The target is an immunity protein 30 domain-containing protein from Prevotellaceae.

Target sequence: MRTVHLERENENQSLIAINKDDEVEDSFCYKLFELGEFDVAKIQELVSYVSLNVLNNNEKNVLKWIIQGVNSCFAYHKDANDYYVIKNYSKKIEDKWGMEWEVVLNAALV

Starting antibody Fv, with heavy (HC) and light (LC) chains each numbered sequentially: VH: QVQLQESGPGLVKPSQTLSLTCSFSGFPLFENASSFGWIRQPSGKGLEWLAHIYVNLVASYNPSLKSRLTISKDTSKNQVSLKITSVTAADTAVYFCAHEGLLLFPYAYWGQGTLVTVSS VL: DIQMTQSTSSLSASVGDRVTITCRASQSIDGDLNWYQQKPGKAVKLLIYYASKLQSGVPSRFSGSGSGTDYTLTISSLQQEDFATYFCQQDLDYPFTFGQGTKLEIK

Backbone model:
């Protein structure tokens, strides 16, 4: 068996690390990147986690990837030549991301 | 505990600038630099959202009033301020400040409001 | 602007009654709906956020439900202290609009 089940079966993954697990189909990143759904409750949980915990190096690397991915999704949404659409896009969601959530997440990267 | 208190002039003449201040205290340390909004209520009427100031000090305004509104925050004084230029009788209302918690969009904590009357 | 409509402006009920207050949005707001309680001379109090989440310190007799454009606030057993005006508010998009309010009067 080449596939490691330990992370899924142990269920001790951080709220950050589960976003890079492509078998977790209800994560914030899966919903946004694959389904075009910006799950406000899940980003709020992520911001809370980052605000209350010290991140290890793996969590920081995944967080960088998340931030870059979210910014790319907003860019693709606004690109008239791109098929990607954020289904529940609103100016408030984008403003909250860029002016508050992203600010807090970047602060955790030191 | 968490407290917000508005202060304002009480009475303002038409065409003048209305200035309001909200003093806040008692927030947990990690929410000390959080977001605030201003809401008003004319007598016997509903609530009207006016403005919001974010953690990075960028503001959003109600489009119907945008050219007359300025929201600002002075973290060193624990104060949020609102200015409304060129007031008319339509600006007579109770003015509330409110705090948006880090985790949620809603205004979780409100002041008791301050009445401002615009009259000649 | 997203308009929020509370079709009932005033409602009378007795202590112990189950009370339901409704709110309709002019377009789908995806559960970005808050409920507030306003009493004369007191600060406005958040009761329910994200349509159904109970704010800390709010009695469990308060609950919220709904999706899309139609939302409700329910008080399962009305108490004397629940005499107040109740507002819904959307915070999906600017401006963050409120319903006109429903005044709950205790018989």
């Amino acid at each position: 068996m080449r596939t490691v089940h330990l992370e899924r079966e142990n269920e001790n993954q951080s709220l950050i690390a589960i976003n890079k697990d492509d078998e977790v189909e209800d994560s914030f990143c899966y919903k946004l990147f694959e389904l075009g759904e910006f799950d406000v409750a899940k980003i709020q949980e992520l911001v809370s986690y980052v605000s209350l915990n010290v991140l290890n190096n793996n969590e920081k690397n995944v967080l960088k990837w998340i931030i870059q991915g979210v910014n790319s999704c907003f860019a693709y949404h606004k690109d008239a030549n791109d098929y990607y659409v954020i289904k529940n896009y609103s100016k408030k969601i984008e403003d909250k991301w860029g002016m508050e959530w992203e600010v807090v997440l970047n602060a955790a990267l030191v | 505990q968490v407290q917000l208190q508005e202060s304002g002039p009480g009475l303002v003449k038409p065409s003048q600038t209305l200035s309001l201040t909200c003093s806040f205290s008692g927030f947990p340390l990690f929410e000390n630099a959080s977001s605030f909004g201003w809401i008003r209520q004319p007598s016997g009427k509903g609530l009207e959202w006016l403005a919001h100031i974010y953690v990075n000090l960028v503001a959003s305004y109600n489009p119907s009033l945008k050219s007359r509104l300025t929201i600002s925050k002075d973290t060193s004084k624990n104060q949020v301020s609102l200015k409304i230029t060129s007031v008319t009788a339509a600006d007579t209302a109770v003015y509330f400040c409110a705090h948006e918690g880090l985790l949620l969009f809603p205004y979780a904590y409100w002041g008791q409001g301050t009445l401002v009357t615009v009259s000649s | 602007d997203i308009q929020m409509t509370q079709s009932t402006s005033s409602l009378s009920a007795s202590v112990g009654d189950r009370v339901t207050i409704t709110c309709r949005a002019s377009q789908s707001i995806d559960g970005d709906l808050n409920w507030y309680q306003q009493k004369p001379g007191k600060a406005v109090k958040l009761l329910i956020y994200y349509a159904s989440k109970l704010q800390s310190g709010v009695p469990s007799r308060f609950s919220g439900s709904g999706s899309g454009t139609d939302y409700t606030l329910t008080i399962s057993s009305l108490q004397q202290e629940d005499f107040a005006t109740y507002f819904c508010q959307q915070d999906l998009d600017y401006p963050f609009t409120f319903g006109q309010g429903t005044k709950l009067e205790i018989k």

Every structure and outcome here is a computed view of the interface, not a laboratory measurement.

## Candidate 1: LC position 30

The starting design has no reliable pose, so the contacts of LC Asp30 in CDR-L1 are unknown. Is LC p.Asp30Tyr positive, negative or null for affinity?

Prediction: Positive, most likely. The tyrosine rests against target Asn88, probably offering a broader packing surface than aspartate can. This candidate becomes the working design, which changes only when a swap improves on it.

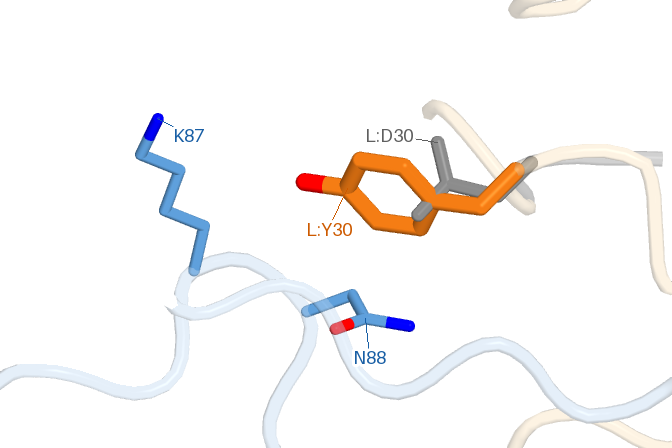
LC p.Asp30Tyr is shown with the old side chain gray, the new one orange, and target Lys87 and Asn88 blue. These views use one predicted model apiece and draw its polar contacts as dashes; the text follows the consensus of the predictions, so the two can differ.

## Candidate 2: LC position 94

LC Tyr94 in CDR-L3 lies against target Lys92 and hydrogen-bonds to target Asp95. Would LC p.Tyr94Arg hurt how this binder sticks?

Prediction: Yes, it's predicted to hurt badly. The binder loses its defined pose. Arginine might suit the aspartate, but its positive charge may be unwelcome beside the lysine, and it lacks the ring.

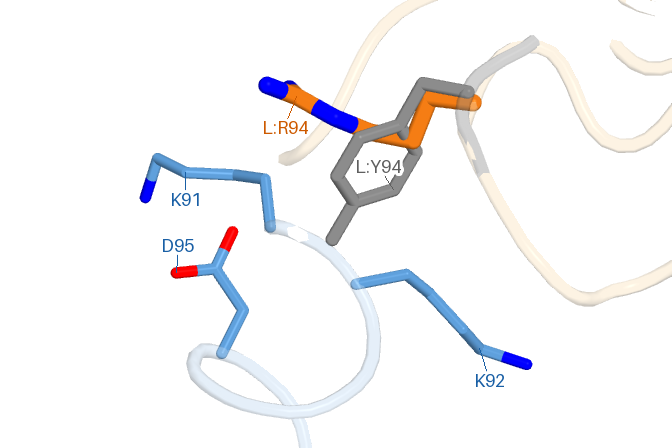
LC p.Tyr94Arg is overlaid on the earlier pose, with target Lys91, Lys92 and Asp95.

## Candidate 3: HC position 60

HC Ser60 in CDR-H2 only grazes target Asp95. Assume HC p.Ser60Tyr is introduced. Is binding predicted to drop?

Prediction: No, it's predicted to stay level. The tyrosine meets target Lys91, Asp95 and Met99 and hydrogen-bonds to that aspartate. These added contacts don't explain the flat result, and the swap is set aside.

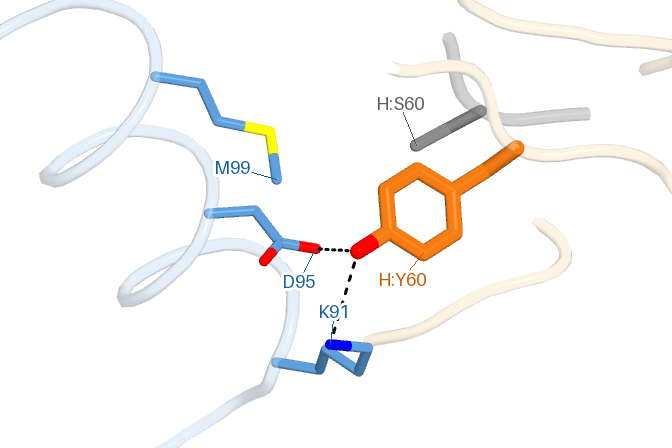
HC p.Ser60Tyr appears with target Lys91, Asp95 and Met99.

## Candidate 4: LC position 94

LC p.Tyr94Met puts a flexible, nonpolar side chain where tyrosine contacts target Lys92 and Asp95. Should you expect a boost in binding?

Prediction: No, expect a steep decline. No dependable pose emerges. Methionine is uncharged, so the loss of the ring or its hydroxyl is a likelier shared cause at this position than charge alone.

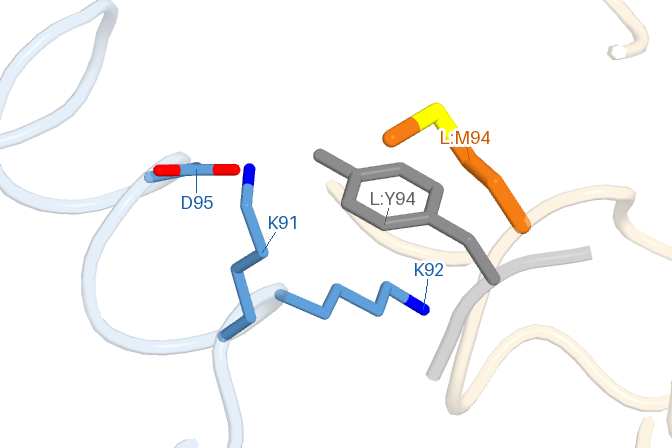
LC p.Tyr94Met appears with target Lys91, Lys92 and Asp95.

## Candidate 5: LC position 94

LC p.Tyr94Leu replaces the same tyrosine, beside target Lys92 and Asp95, with a branched hydrocarbon. Is it positive, negative or null for affinity?

Prediction: Strongly negative, most likely. The binder's placement is uncertain. Hydrophobic bulk seems a poor substitute for a flat ring that can lie along lysine while its hydroxyl reaches aspartate.

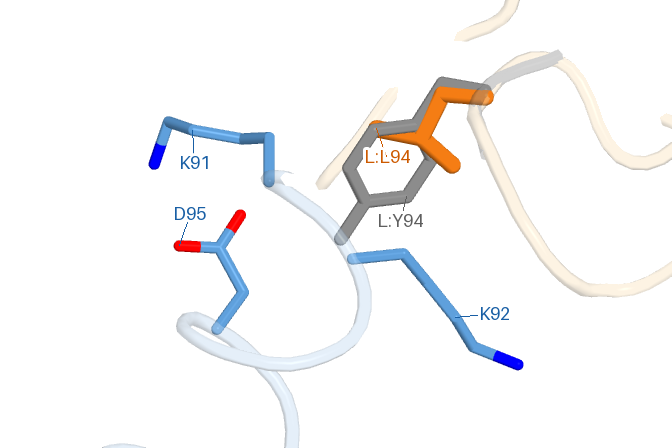
LC p.Tyr94Leu is overlaid on the earlier pose, with target Lys91, Lys92 and Asp95.

## Candidate 6: LC position 92

LC Leu92 in CDR-L3 sits against target Ser90 and hydrogen-bonds to it through its own backbone. Would LC p.Leu92Glu hurt binding?

Prediction: Yes, it's predicted to hurt severely. The complex has no settled arrangement. Glutamate could make the same backbone bond, so the problem may be the cost of stripping water from a charged side chain.

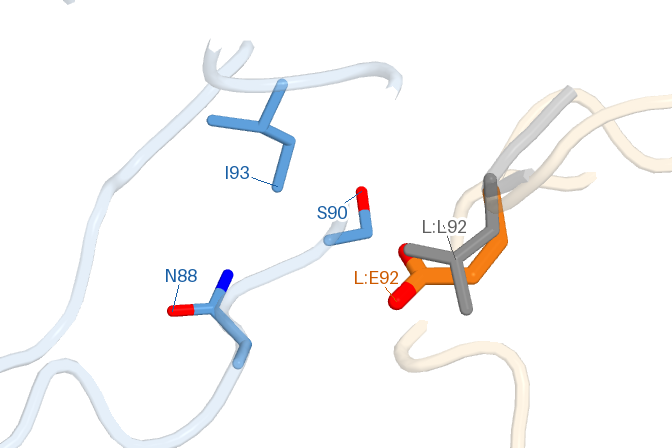
LC p.Leu92Glu is overlaid on the earlier pose, with target Asn88, Ser90 and Ile93.

## Candidate 7: HC position 54

HC Tyr54 in CDR-H2 presses against target Asp95 and Met99. Assume HC p.Tyr54Pro is introduced. Is binding predicted to drop?

Prediction: Yes, it's predicted to drop sharply. The binder cannot be placed reliably. Proline removes the aromatic surface and constrains the backbone, and either change could be responsible.

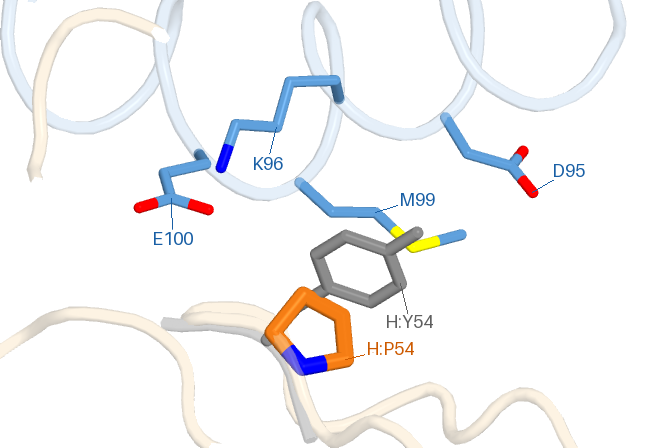
HC p.Tyr54Pro is overlaid on the earlier pose, with target Asp95, Lys96, Met99 and Glu100.

## Candidate 8: HC position 60

HC p.Ser60Gly removes the small side chain from a residue that just brushes target Asp95. Should you expect a boost in binding?

Prediction: No, expect a decline. The pose becomes uncertain. So faint a contact hardly explains this, but glycine may loosen CDR-H2 in a way that serine and tyrosine do not.

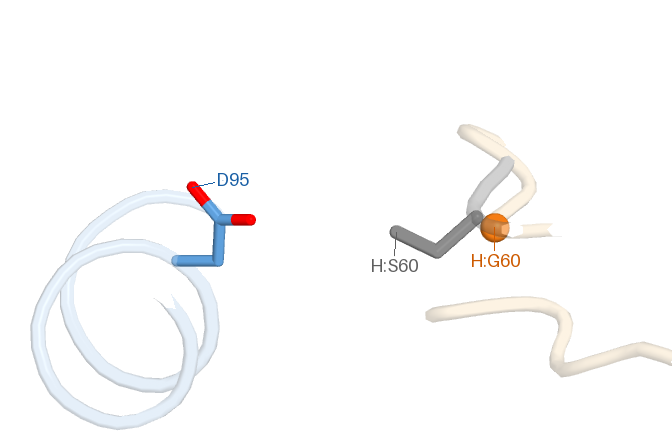
HC p.Ser60Gly appears with target Asp95.

## Candidate 9: LC position 32

LC Asp32 in CDR-L1 makes no consistent contact with the target. Is LC p.Asp32Leu positive, negative or null for affinity?

Prediction: Strongly positive, most likely. Leucine packs against target Val40, a nonpolar helix residue that probably favors a hydrocarbon neighbor over a charge. Elsewhere, LC Asp93 gains hydrogen bonds to the backbone of target Lys91 and Lys92, while LC Asp91 loses its salt bridge to target Lys92. The swap joins the working design.

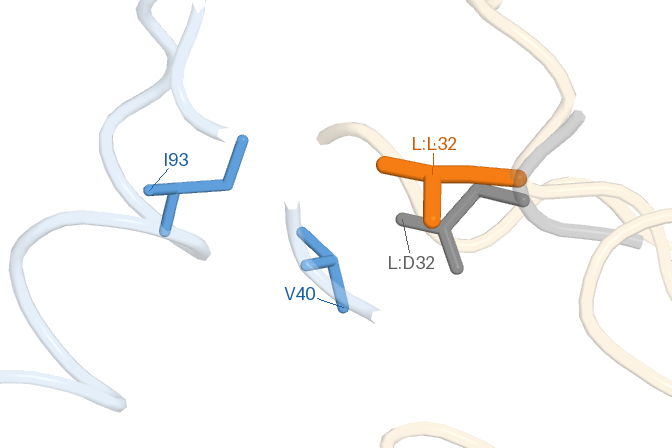
LC p.Asp32Leu appears with target Val40 and Ile93.

## Candidate 10: HC positions 30 and 54, LC position 93

HC Phe30 in CDR-H1 grazes target Ser51, and HC Tyr54 lies against target Asp95, Met99 and Glu100. LC Asp93 in CDR-L3 touches target Ser90 and bonds to the backbone of target Lys91 and Lys92. Would HC p.Phe30Tyr, HC p.Tyr54Lys and LC p.Asp93Trp together hurt binding?

Prediction: Yes, they're predicted to hurt greatly. No trustworthy pose remains. Losing the tyrosine's packing or the aspartate's hydrogen bonds could matter, but no single swap can be blamed.

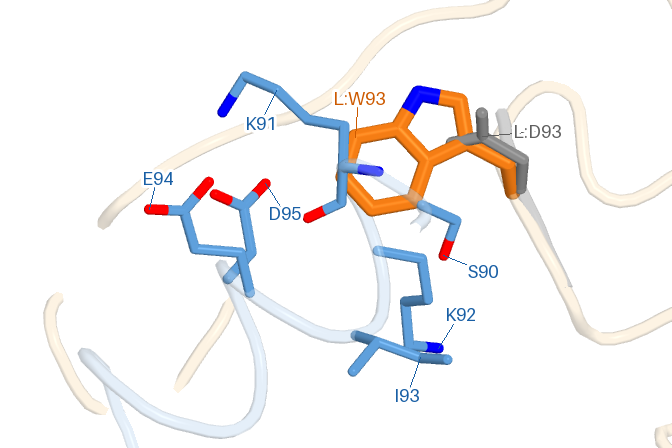
LC p.Asp93Trp is overlaid on the earlier pose, with target Ser90 through Asp95.

## Candidate 11: LC position 92

LC Leu92 still contacts only target Ser90, through packing and a backbone hydrogen bond. Assume LC p.Leu92Tyr is introduced. Is binding predicted to drop?

Prediction: No, it's predicted to rise. Tyrosine keeps that bond, spreads across target Asn88, Tyr89, Ser90 and Ile93, and hydrogen-bonds to the backbone of the first two. A large, uncharged ring appears to fit this loop better than leucine or glutamate. The swap is carried forward.

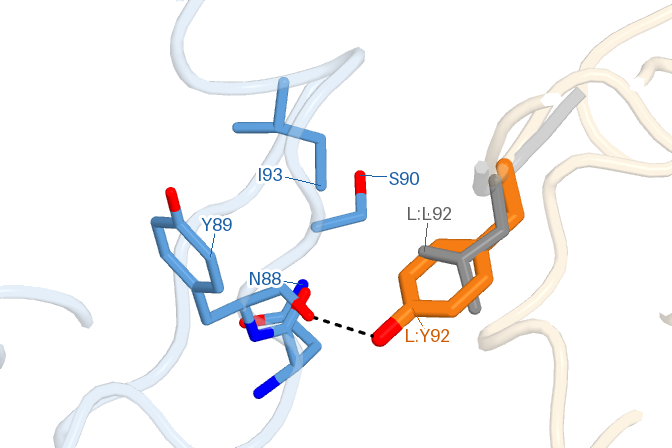
LC p.Leu92Tyr appears with target Asn88, Tyr89, Ser90 and Ile93.

## Candidate 12: HC positions 55, 57 and 104

In CDR-H2, HC Val55 meets target Glu100 through packing and a backbone hydrogen bond, while HC Leu57 has no regular partner. HC Leu104 in CDR-H3 touches target Gln44, and its backbone bonds to target Lys96. Should you expect HC p.Val55Ala, HC p.Leu57Gly and HC p.Leu104Glu together to boost binding?

Prediction: No, expect no real change. Alanine preserves valine's contacts, glycine stays unengaged, and glutamate only skims target Gln44 and Lys96. The original side chains seem dispensable, at least in this combination, which is not kept.

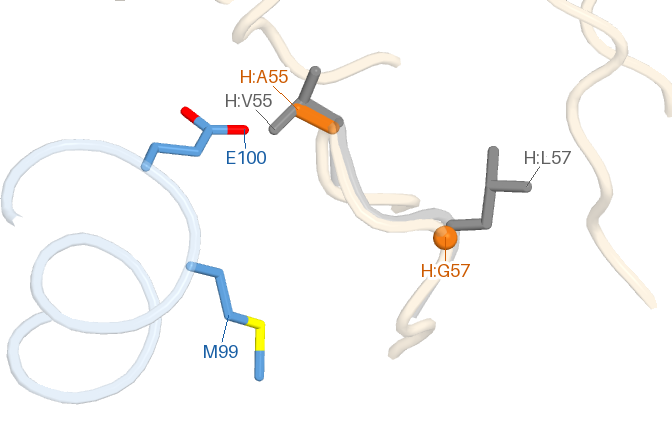
HC p.Val55Ala and HC p.Leu57Gly appear with target Met99 and Glu100.

## Candidate 13: HC position 55

HC Val55 retains its packing and backbone bond with target Glu100. Is HC p.Val55His positive, negative or null for affinity?

Prediction: Null, most likely. Histidine makes only glancing contact with target Met99 and Glu100, which suggests that the lost bond contributes little. Valine stays.

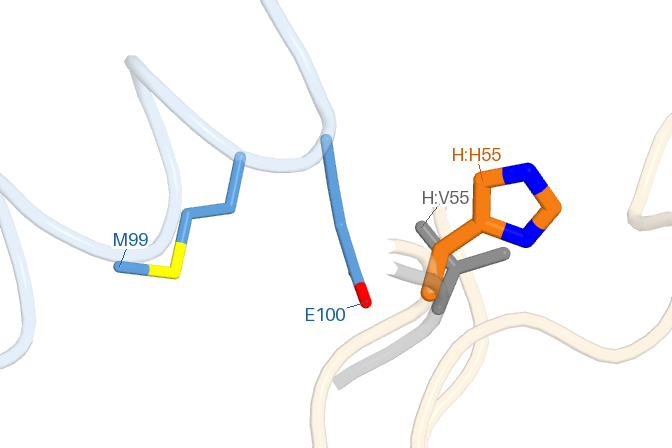
HC p.Val55His appears with target Met99 and Glu100.

## Candidate 14: HC positions 35 and 103, LC position 96

HC Ser35 in CDR-H1 hydrogen-bonds to target Glu100. HC Leu103 in CDR-H3 rests on target Val47 and Ser48, and LC Phe96 in CDR-L3 on target Lys92. Would HC p.Ser35Asn, HC p.Leu103Phe and LC p.Phe96Trp together hurt binding?

Prediction: Yes, they're predicted to hurt a great deal. The binder finds no clear placement. All three swaps enlarge a contacting side chain, so crowding is plausible, though their effects cannot be separated.

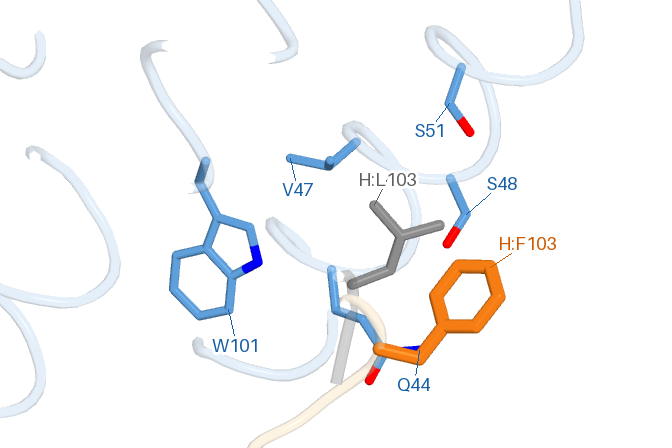
HC p.Leu103Phe is overlaid on the earlier pose, with target Gln44, Val47, Ser48, Ser51 and Trp101.

## Candidate 15: LC position 30

LC Tyr30 now lies against target Asn88 and hydrogen-bonds to the backbone of target Lys87. Assume LC p.Tyr30Phe is introduced. Is binding predicted to drop?

Prediction: No, it's predicted to stay level. Phenylalanine loses the bond but keeps the packing, so the ring probably matters more than the hydroxyl. The working design retains tyrosine.

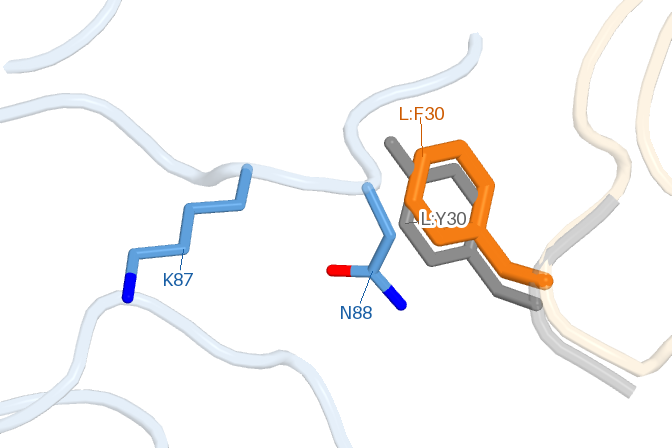
LC p.Tyr30Phe appears with target Lys87 and Asn88.

## Candidate 16: HC position 56, LC positions 50 and 92

HC Asn56 in CDR-H2 touches target Met99. LC Tyr50 in CDR-L2 covers target Val40, Ala41 and Gln44, hydrogen-bonding to the last, and LC Tyr92 holds target Asn88 through Ser90 and Ile93. Should you expect HC p.Asn56Met, LC p.Tyr50Ser and LC p.Tyr92Phe together to boost binding?

Prediction: No, expect little change. Methionine adds target Val103, while serine makes no lasting contact. Phenylalanine keeps the packing and its own backbone bond, but loses the bonds to target Asn88 and Tyr89. Gains may offset losses, or each may be small. None is adopted.

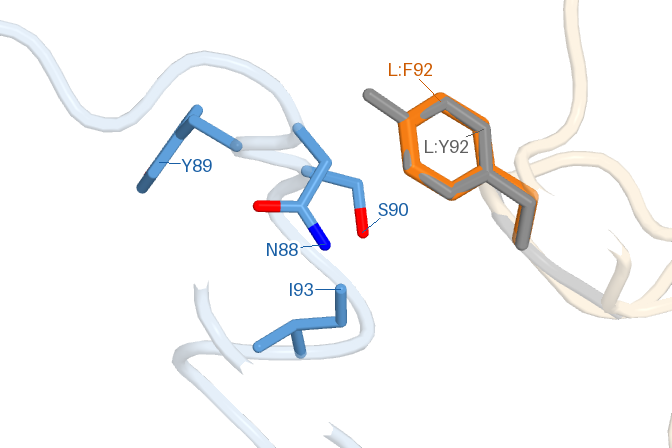
LC p.Tyr92Phe appears with target Asn88, Tyr89, Ser90 and Ile93.

## Candidate 17: LC position 96

LC Phe96 leans on target Lys92. Is LC p.Phe96Asn positive, negative or null for affinity?

Prediction: Null, most likely. Asparagine keeps the contact and adds a hydrogen bond to that lysine, whose salt bridge shifts from HC Glu100 to LC Asp91. HC His52 and HC Asn56 gain hydrogen bonds, while HC Tyr54 and HC Val55 each lose an interaction. These exchanges may cancel out, and phenylalanine stays.

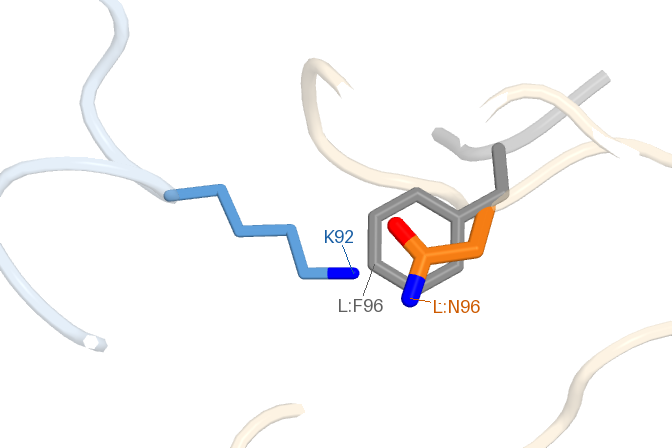
LC p.Phe96Asn appears with target Lys92.

## Candidate 18: HC positions 60, 102 and 104

HC Ser60 grazes target Asp95. In CDR-H3, HC Leu102 touches target Glu100 and Val104, HC Leu104 touches target Gln44, and both leucine backbones bond to target Lys96. Would HC p.Ser60Tyr, HC p.Leu102Val and HC p.Leu104Glu together hurt binding?

Prediction: No, they're actually expected to help. Tyrosine packs against and hydrogen-bonds to target Asp95. Valine and glutamate give up the leucines' packing but keep their bonds, and the valine backbone also bonds to target Trp101. HC Phe105 gains a backbone bond to target Lys92, while HC Val55 releases target Glu100 and HC Leu103 releases target Val47.

CDR-H3 may be seated better, but no swap earns individual credit: the tyrosine and glutamate appear in level candidates on different backgrounds, and the valine is never tested alone. All three are kept.

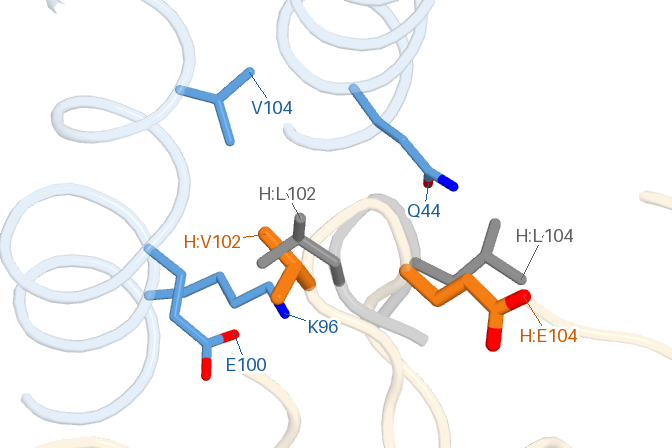
HC p.Leu102Val and HC p.Leu104Glu appear with target Gln44, Lys96, Glu100 and Val104.

## What the predictions favor

Candidate 18 is the best design overall, predicted to bind far better than the start and with a confidently modelled interface. It carries LC p.Asp30Tyr, LC p.Asp32Leu, LC p.Leu92Tyr, HC p.Ser60Tyr, HC p.Leu102Val and HC p.Leu104Glu.

Final sequence: VH: QVQLQESGPGLVKPSQTLSLTCSFSGFPLFENASSFGWIRQPSGKGLEWLAHIYVNLVAYYNPSLKSRLTISKDTSKNQVSLKITSVTAADTAVYFCAHEGVLEFPYAYWGQGTLVTVSS VL: DIQMTQSTSSLSASVGDRVTITCRASQSIYGLLNWYQQKPGKAVKLLIYYASKLQSGVPSRFSGSGSGTDYTLTISSLQQEDFATYFCQQDYDYPFTFGQGTKLEIK

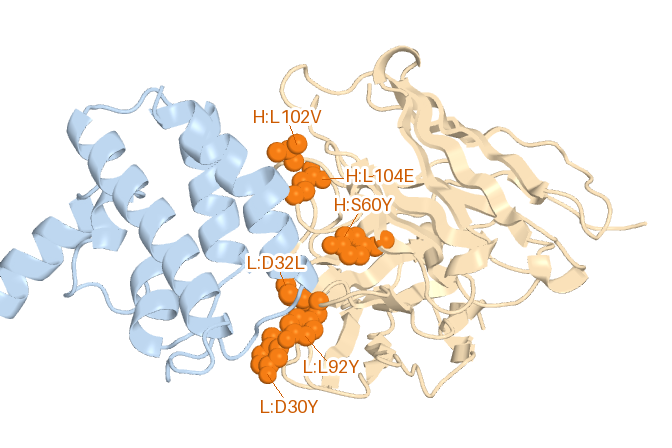
The whole final complex shows the target in pale blue and the binder in pale orange, with side chains that differ from the start as orange spheres.

On the light chain, the predictions favor aromatic rings at LC positions 30 and 92 against the target loop around Asn88, where the hydroxyls seem optional. They favor a nonpolar residue at LC position 32, facing target Val40 and Ile93. LC Tyr94, spanning target Lys92 and Asp95, tolerates none of the replacements tried, and LC Asp93 supplies hydrogen bonds to the nearby target backbone.

On the heavy chain, they favor keeping HC Tyr54 against target Asp95 and Met99. CDR-H3 contributes backbone hydrogen bonds around target Lys96, nonpolar packing from HC Leu103 and HC Phe105, and salt bridges from HC Glu100 to target Lys92 and Lys96. HC position 55 and LC position 96 allow some variation.

The predictions disfavor acidic residues at LC positions 30, 32 and 92, proline at HC position 54, and glycine at HC position 60. They also argue against replacing HC Tyr54 and LC Asp93 together, or enlarging HC Ser35, HC Leu103 and LC Phe96 at once, though both warnings rest on combined swaps.